# Replacements in an antibody Fv against bacterial acylphosphatase

The starting design is an antibody Fv that sits on helices and neighbouring loops of a bacterial acylphosphatase. All structures and outcomes here are computed predictions, untested by experiment.

Target: MPQLFTITGRVQGVGFRAFTKDVAEEIGIRGWVRNRADGSVEALADGDLDAFEARLRKGPPASRVEGVTRTPSDEPVGDGFAIRR

Starting design: VH: QVHLVQSGSELKKPGASVKVSCKASGYTFTKYNMKWVRQAPGQGLEWMGWILPRTGKPAYAQGFTGRFVFSLDTSVDTAFLEISSLKTEDTGIYYCATDAGNRGEEIPQSSANFAVWGRGTLVTVSS VL: QSVLTQPPSASGTPGQSVNISCSGSSSDIEYAYVYWYQQLPGTAPKLLIYRNNQRPSGVPDRFSGSKSDTSASLAISGLRSEDEADYYCATNDVNGPAVLFGGGTKLTVL

Structure prediction before any mutation:
């Protein structure tokens, strides 16, 4: 079941979306990632979600992740992983 | 019920090859990772890697990127581990495992979740 | 090079409680879920605890898991002779796609 992730902290302008896409491709996650207007990063993901969460909680070197939450989502996922606006 | 049936024990000489099979049942084979774990005699568990049946793409642990090959036959829901150029230090029990769980459980899809294991295949490499 | 460290052995008498620790020396166990596996003598491992403290169906509630920043613990209350086994912790590596296993703890019931 896909889940919607919200990542908070110093997570925009630090390469977080590129990092997230790289992780997703490495472990086979399908979905997308985007920045939100409130400063958070949002991702829809299906696959190895516990591995995905662990990688996002660490984040890229320039980031400081303060929180990661996930909720079930009915949004369908495609075959790949994309950065969205 | 999720069930993994592994092929029987193998006795080989150094330099030979072996192919271990792991037949899955009771779940959607293409939805969950197939994982391989080695246990040398008297030793702990050693993660070898996984293969994702949806794509056929394997990931290998460090130290298992040469002589070890994961493969699949999705027409019969079976995963394979092939070891070439066998060495005596390859002696051990080789387990397959999946993150698919039994019905009625919320099963996390995770590479660290070895929810169901095969019984193991003993491979002995001896001169 | 990430490593999960467990004590090589633990022991207790029937009815007691024991704890088995799992700590990361080079991994960030804080960020990853911890899983525990029981391996009875001569058998395949069995999932005992997932996501730090969750029990799959069929695992008695005398088995429990907990986690702090860099360490996790498996607690076994009401120890029984059939609990004599090897116990392994596992996590996802936060630096790559790998799975990390602890070295295992041999539990002896005296």
């Amino acid at each position: 079941m896909p889940q919607l992730f919200t990542i908070t902290g110093r997570v925009q302008g630090v390469g977080f979306r590129a990092f997230t896409k790289d992780v997703a491709e490495e472990i086979g996650i399908r979905g997308w990632v985007r920045n939100r207007a409130d400063g958070s990063v949002e991702a829809l993901a299906d696959g190895d979600l516990d591995a995905f969460e662990a990688r996002l909680r660490k984040g890229p070197p320039a980031s400081r992740v303060e929180g990661v939450t996930r909720t079930p989502s009915d949004e369908p996922v495609g075959d790949g992983f994309a950065i969205r606006r | 019920q999720v069930h993994l049936v592994q092929s029987g024990s193998e006795l080989k000489k150094p330099g030979a090859s072996v192919k271990v099979s792991c037949k899955a049942s009771g779940y959607t084979f293409t939805k969950y990772n197939m994982k391989w774990v080695r246990q040398a005699p008297g030793q702990g568990l050693e993660w070898m890697g996984w293969i994702l049946p949806r794509t056929g793409k394997p990931a290998y642990a460090q130290g298992f990127t040469g002589r070890f090959v994961f493969s699949l036959d999705t027409s019969v829901d079976t995963a394979f581990l092939e070891i070439s150029s066998l060495k005596t230090e390859d002696t051990g029990i080789y387990y397959c495992a999946t993150d698919a769980g039994n019905r009625g459980e919320e099963i996390p899809q995770s590479s660290a979740n070895f929810a169901v294991w095969g019984r193991g295949t003993l491979v002995t490499v001896s001169s | 090079q990430s490593v999960l460290t467990q004590p090589p052995s633990a022991s207790g008498t029937p009815g007691q409680s024991v704890n088995i620790s799992c700590s990361g020396s080079s991994s960030d166990i804080e960020y990853a879920y911890v899983y525990w596996y029981q391996q009875l003598p001569g058998t395949a491992p069995k999932l005992l605890i997932y996501r730090n403290n969750q029990r799959p169906s069929g695992v008695p509630d005398r088995f429990s898991g907990s986690k702090s920043d860099t360490s996790a613990s498996l607690a076994i209350s009401g120890l029984r002779s059939e609990d004599e086994a090897d116990y392994y912790c596992a996590t996802n590596d936060v630096n790559g796609p790998a799975v990390l296993f602890g070295g295992g703890t041999k539990l002896t019931v005296l």

Numbering is sequential along each chain. The light chain mainly covers the target's helix from Asp50 to Lys58, while the heavy chain meets target Ile27, Gly28, Arg30 and the stretch around Asp48. Each mutant is made from and compared with the reference, the best design so far.

## Heavy-chain Arg54→Ser, light-chain Tyr33→Gly

Arg54 hydrogen-bonds to the backbone of target Gly28 and rests against the like-charged target Arg30. Tyr33 lies on target Asp50 and Glu53, hydrogen-bonding to the latter. Is predicted binding worse or better with these replacements?

Result: Far worse. No reliable pose emerges. Losing the tyrosine's ring and hydroxyl is a plausible cause, but neither replacement is isolated.

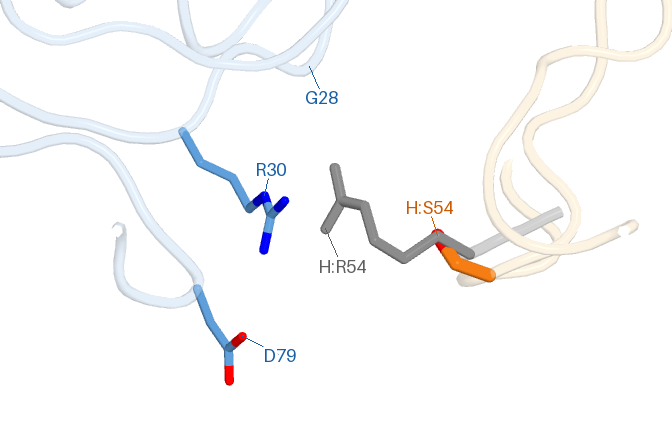
Heavy-chain Arg54→Ser is overlaid on the reference pose, with the old side chain gray, the new orange, and target Gly28, Arg30 and Asp79 blue. The close-ups each come from a single predicted structure, whose polar contacts are dashed; the description keeps to bonds found in a majority of the models.

## Heavy-chain Arg54→Val and Ser111→Glu

Arg54 meets target Gly28 and Arg30, while Ser111 hydrogen-bonds to target Asp48 through both backbone and side chain. How is modelled binding affected?

Result: Very negatively. The Fv cannot be placed with confidence. Glutamate may crowd or repel Asp48, though the valine could contribute.

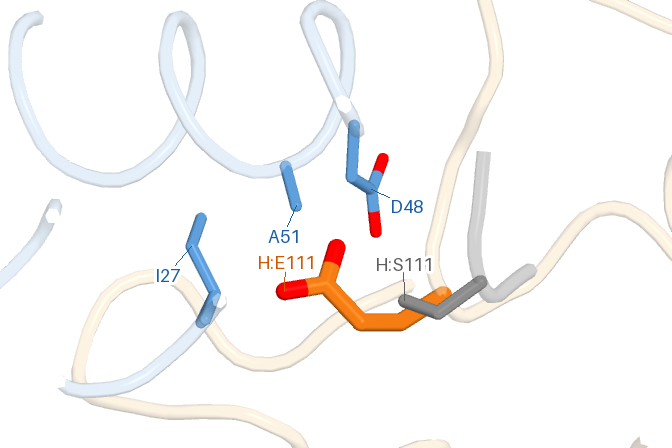
Heavy-chain Ser111→Glu is overlaid on the reference pose beside target Ile27, Asp48 and Ala51.

## Heavy-chain Arg54→Lys, light-chain Asn95→Tyr

Arg54 hydrogen-bonds to target Gly28, and Asn95 to target Lys58. Do these replacements push predicted affinity up or down?

Result: Sharply down. The pose is uncertain. Lysine keeps the positive charge, so the cost may lie in its different shape or in tyrosine's bulk beside Lys58.

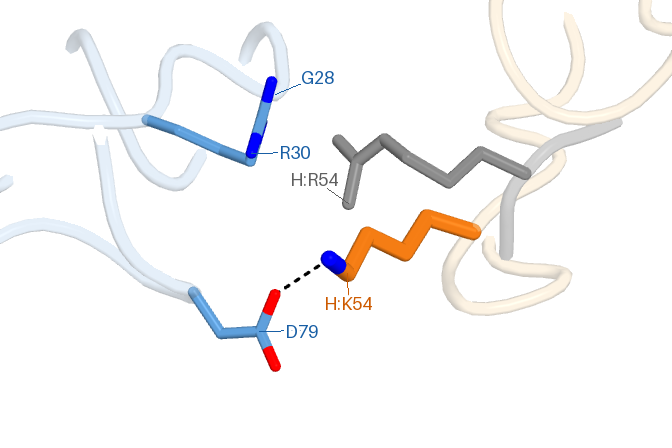
Heavy-chain Arg54→Lys appears with target Gly28, Arg30 and Asp79.

## Heavy-chain Glu106→Lys, light-chain Gly96→Ala

Glu106 has no lasting target contact, while Gly96 makes a backbone hydrogen bond to target Arg55. Is this mutant predicted to bind better than, worse than or the same as the reference?

Result: Better, and both replacements carry forward. Lys106 makes no lasting contact either, and Ala96 only grazes Arg55, so the contacts do not explain the gain. The charge reversal might suit this acid-rich site from a distance.

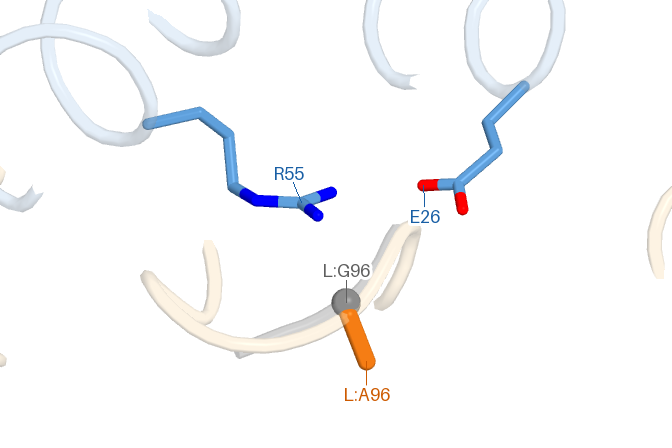
Light-chain Gly96→Ala appears with target Glu26 and Arg55.

## Light-chain Tyr31→Gly and Ala32→Ser

Tyr31 rests against target Arg57 and Lys58, and Ala32 brushes target Ala54. Is computed binding worse or better with this pair?

Result: Much worse. No dependable pose is found. An aromatic ring can cover the long carbon stems of arginine and lysine, so its removal probably hurts, although the serine's share is unknown.

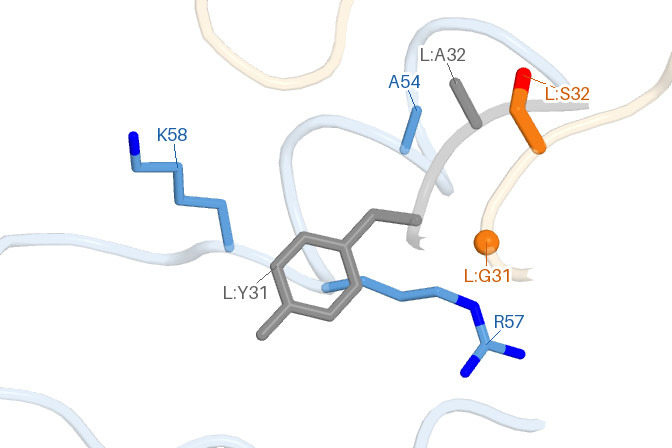
Light-chain Tyr31→Gly and Ala32→Ser appear with target Ala54, Arg57 and Lys58.

## Heavy-chain Ser111→Ile, light-chain Val94→Phe

Ser111 hydrogen-bonds to target Asp48. Val94 nestles against target Ala54 and Lys58, its backbone hydrogen-bonding to target Arg55. How is predicted binding affected?

Result: Negatively, by a wide margin. The Fv's placement becomes doubtful. Both new side chains are larger and hydrophobic, and either may overfill its space.

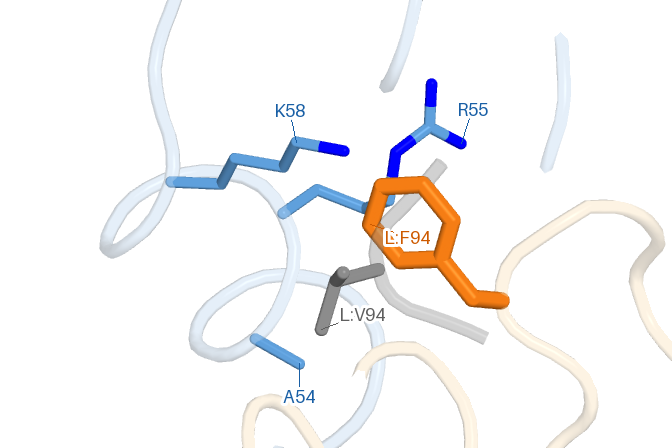
Light-chain Val94→Phe appears with target Ala54, Arg55 and Lys58.

## Heavy-chain Ser111→Tyr

Here only the serine that hydrogen-bonds to target Asp48 changes. Does tyrosine push expected affinity up or down?

Result: Far down. This replacement alone leaves no trustworthy pose. Tyrosine also has a hydroxyl, but carries it on a large ring that probably cannot fit beside Asp48.

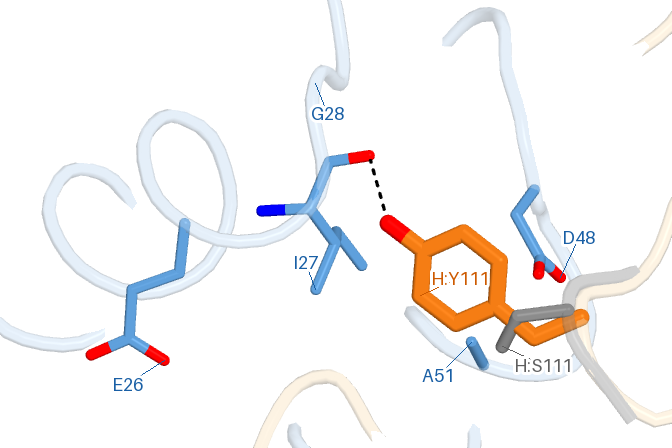
Heavy-chain Ser111→Tyr appears with target Glu26, Ile27, Gly28, Asp48 and Ala51.

## Heavy-chain Pro58→Thr and Gln109→Gly

Pro58 has no consistent target contact, and Gln109 skims target Gly47 through Asp50. Is predicted binding better, worse or the same?

Result: Better, and this mutant becomes the reference. Thr58 has no consistent contact, and Gly109 brushes target Asp48 and Leu49. Heavy-chain Lys57 now leans on target Glu26. Removing the adjacent proline may let that lysine settle, but neither replacement can be credited alone.

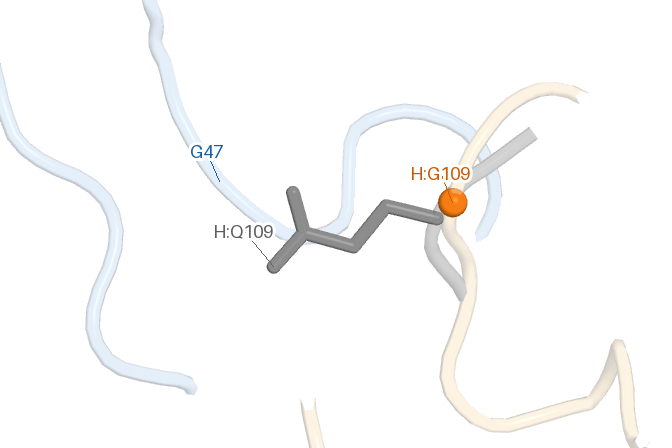
Heavy-chain Gln109→Gly appears with target Gly47.

## Heavy-chain Phe114→Met

Phe114, in the third heavy-chain binding loop, makes no sustained contact with the target. Is modelled binding worse or better with methionine?

Result: Better, and the replacement is kept. Met114 makes no sustained contact either, so the interface offers no direct explanation. A more flexible side chain may help the loop pack.

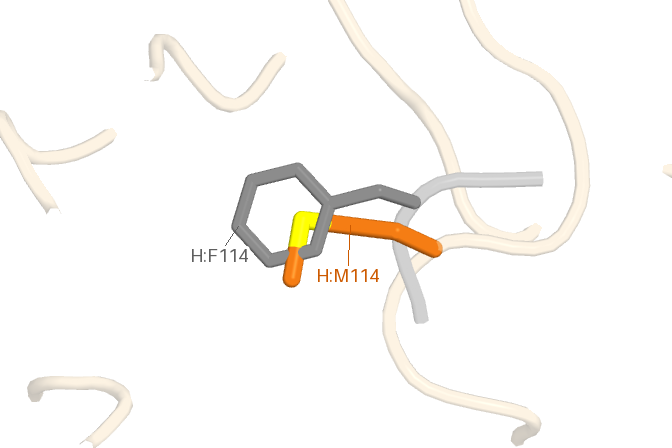
Heavy-chain Phe114→Met has no target residue near enough to draw.

## Heavy-chain Lys35→Tyr, light-chain Tyr33→Trp

In this reference, Lys35 forms a salt bridge with target Asp48. Tyr33 still lies on target Asp50 and hydrogen-bonds to target Glu53. How is computed binding affected?

Result: Very negatively. No convincing pose results. Tyrosine cannot supply the salt bridge, and tryptophan may be too large, so either could be responsible.

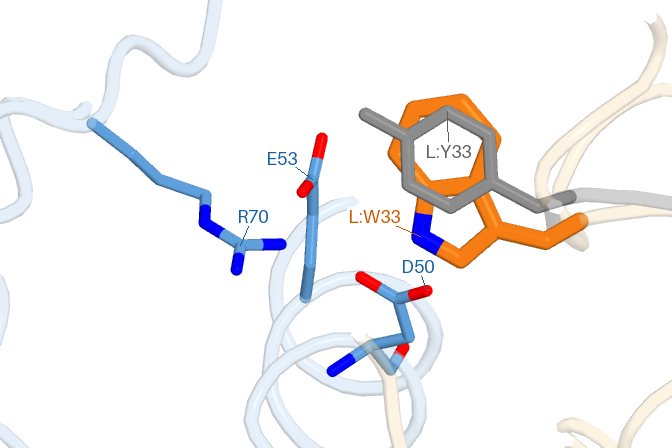
Light-chain Tyr33→Trp is overlaid on the reference pose beside target Asp50, Glu53 and Arg70.

## Heavy-chain Arg54→His and Ser111→Arg

Arg54 still meets target Gly28 and Arg30, whereas Ser111 now only grazes target Asp48, Leu49 and Asp50. Does this pair push predicted affinity up or down?

Result: Steeply down. The pose is unreliable. Crowding at heavy-chain position 111 would fit the earlier mutants there, though histidine may contribute.

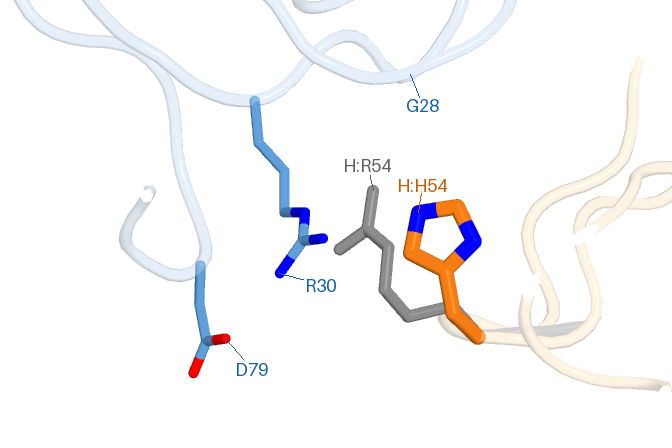
Heavy-chain Arg54→His is overlaid on the reference pose beside target Gly28, Arg30 and Asp79.

## Heavy-chain Ser111→Gly

This replacement removes the side chain of the serine that skims target Asp48 through Asp50. Is expected binding better, worse or the same?

Result: About the same, so the reference keeps serine. Gly111 makes no regular target contact. In this reference, smallness seems to matter more than the hydroxyl.

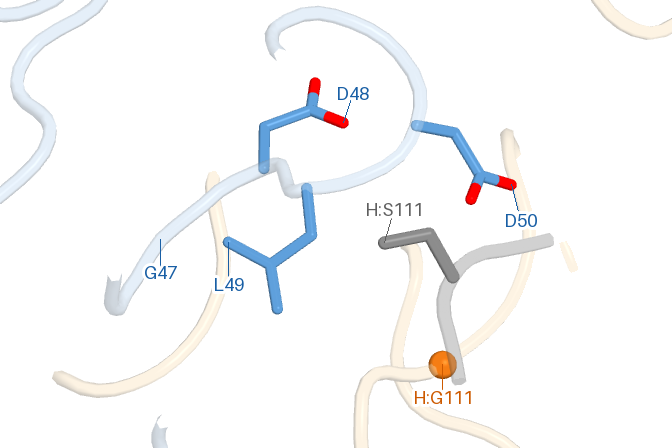
Heavy-chain Ser111→Gly appears with target Gly47, Asp48, Leu49 and Asp50.

## Light-chain Tyr33→Trp

Tyr33 covers target Asp50 and Glu53 and hydrogen-bonds to the glutamate. Is predicted binding worse or better with tryptophan alone?

Result: Far worse. Trp33 keeps the same contacts, but the pose shifts. The larger ring may preserve its local interactions at the expense of the overall fit.

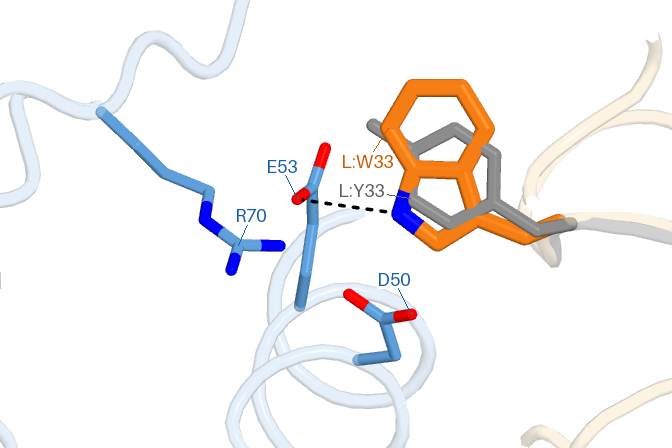
Light-chain Tyr33→Trp appears with target Asp50, Glu53 and Arg70.

## Light-chain Val94→Gln

Val94 sits against target Ala54 and Lys58, with a backbone hydrogen bond to target Arg55. How does glutamine affect modelled binding?

Result: Negatively, and strongly so. Gln94 keeps those contacts and adds a hydrogen bond to the Ala54 backbone. However, light-chain Tyr31 loses its packing against target Lys58, and heavy-chain Arg54 its bond to target Gly28. The longer side chain likely disturbs the surrounding fit.

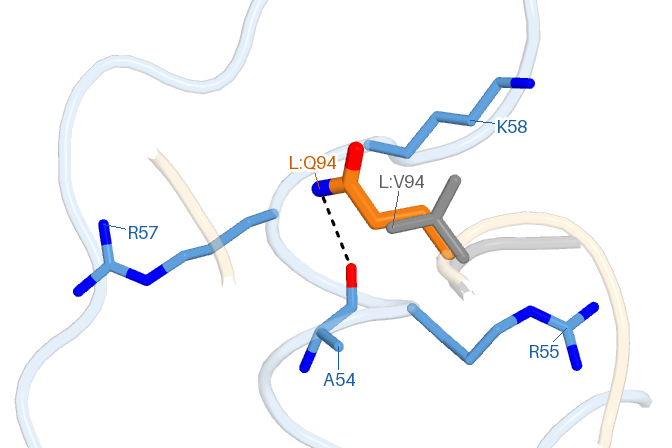
Light-chain Val94→Gln appears with target Ala54, Arg55, Arg57 and Lys58.

## Heavy-chain Arg54→Ala

Arg54 hydrogen-bonds to the backbone of target Gly28 while pressing against target Arg30. Does alanine push predicted affinity up or down?

Result: Neither, it seems, and the reference stands. Ala54 has no persistent target contact. Relief from charge repulsion may offset the lost interactions. This suggests that the earlier pairs involving Arg54 suffer mainly from their other replacement, though only alanine is tested alone.

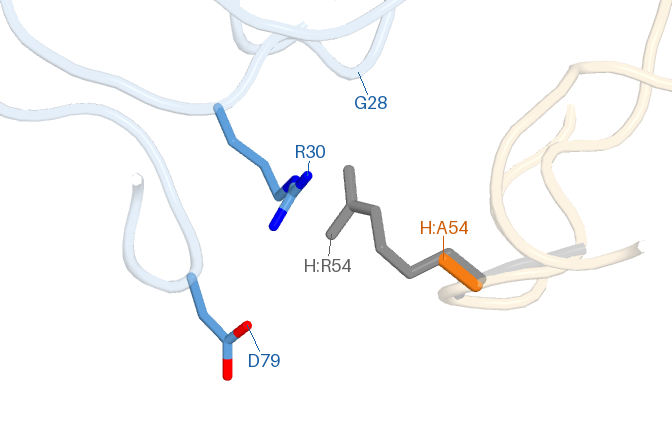
Heavy-chain Arg54→Ala appears with target Gly28, Arg30 and Asp79.

## Which design comes out best?

The best design combines heavy-chain Pro58→Thr, Glu106→Lys, Gln109→Gly and Phe114→Met with light-chain Gly96→Ala. It is predicted to bind far better than the start, with a confidently modelled interface.

Final design: VH: QVHLVQSGSELKKPGASVKVSCKASGYTFTKYNMKWVRQAPGQGLEWMGWILPRTGKTAYAQGFTGRFVFSLDTSVDTAFLEISSLKTEDTGIYYCATDAGNRGEKIPGSSANMAVWGRGTLVTVSS VL: QSVLTQPPSASGTPGQSVNISCSGSSSDIEYAYVYWYQQLPGTAPKLLIYRNNQRPSGVPDRFSGSKSDTSASLAISGLRSEDEADYYCATNDVNAPAVLFGGGTKLTVL

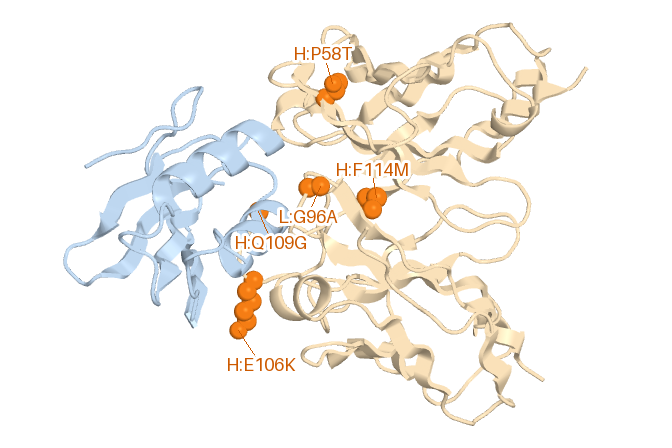
The final complex shows the target in pale blue, the binder in pale orange and the side chains changed from the start as orange spheres.

## What does this target want from a binder?

The predictions favor positive charges and hydroxyls facing the target's acidic patch: heavy-chain Lys35 for Asp48, light-chain Arg51 and Tyr35 for Asp50, and light-chain Tyr33 for Glu53. Further along the helix, they favor aromatic light-chain Tyr31 and compact light-chain Val94 around target Lys58, with light-chain Asn95 adding a hydrogen bond. Heavy-chain Trp50 and Lys57 and light-chain Pro97 cover target Glu25 through Ile27. Several of these positions are never varied, so their roles rest on modelled contacts alone.

Heavy-chain position 111 does best when small, while heavy-chain Arg54 appears dispensable despite its contacts. The predictions disfavor enlarging light-chain Tyr33 or Val94, even when hydrogen bonds are kept or added, and pairs that strip the ring from light-chain Tyr31 or Tyr33 also fare badly. They favor preserving this core and changing residues at its edge or away from direct contact.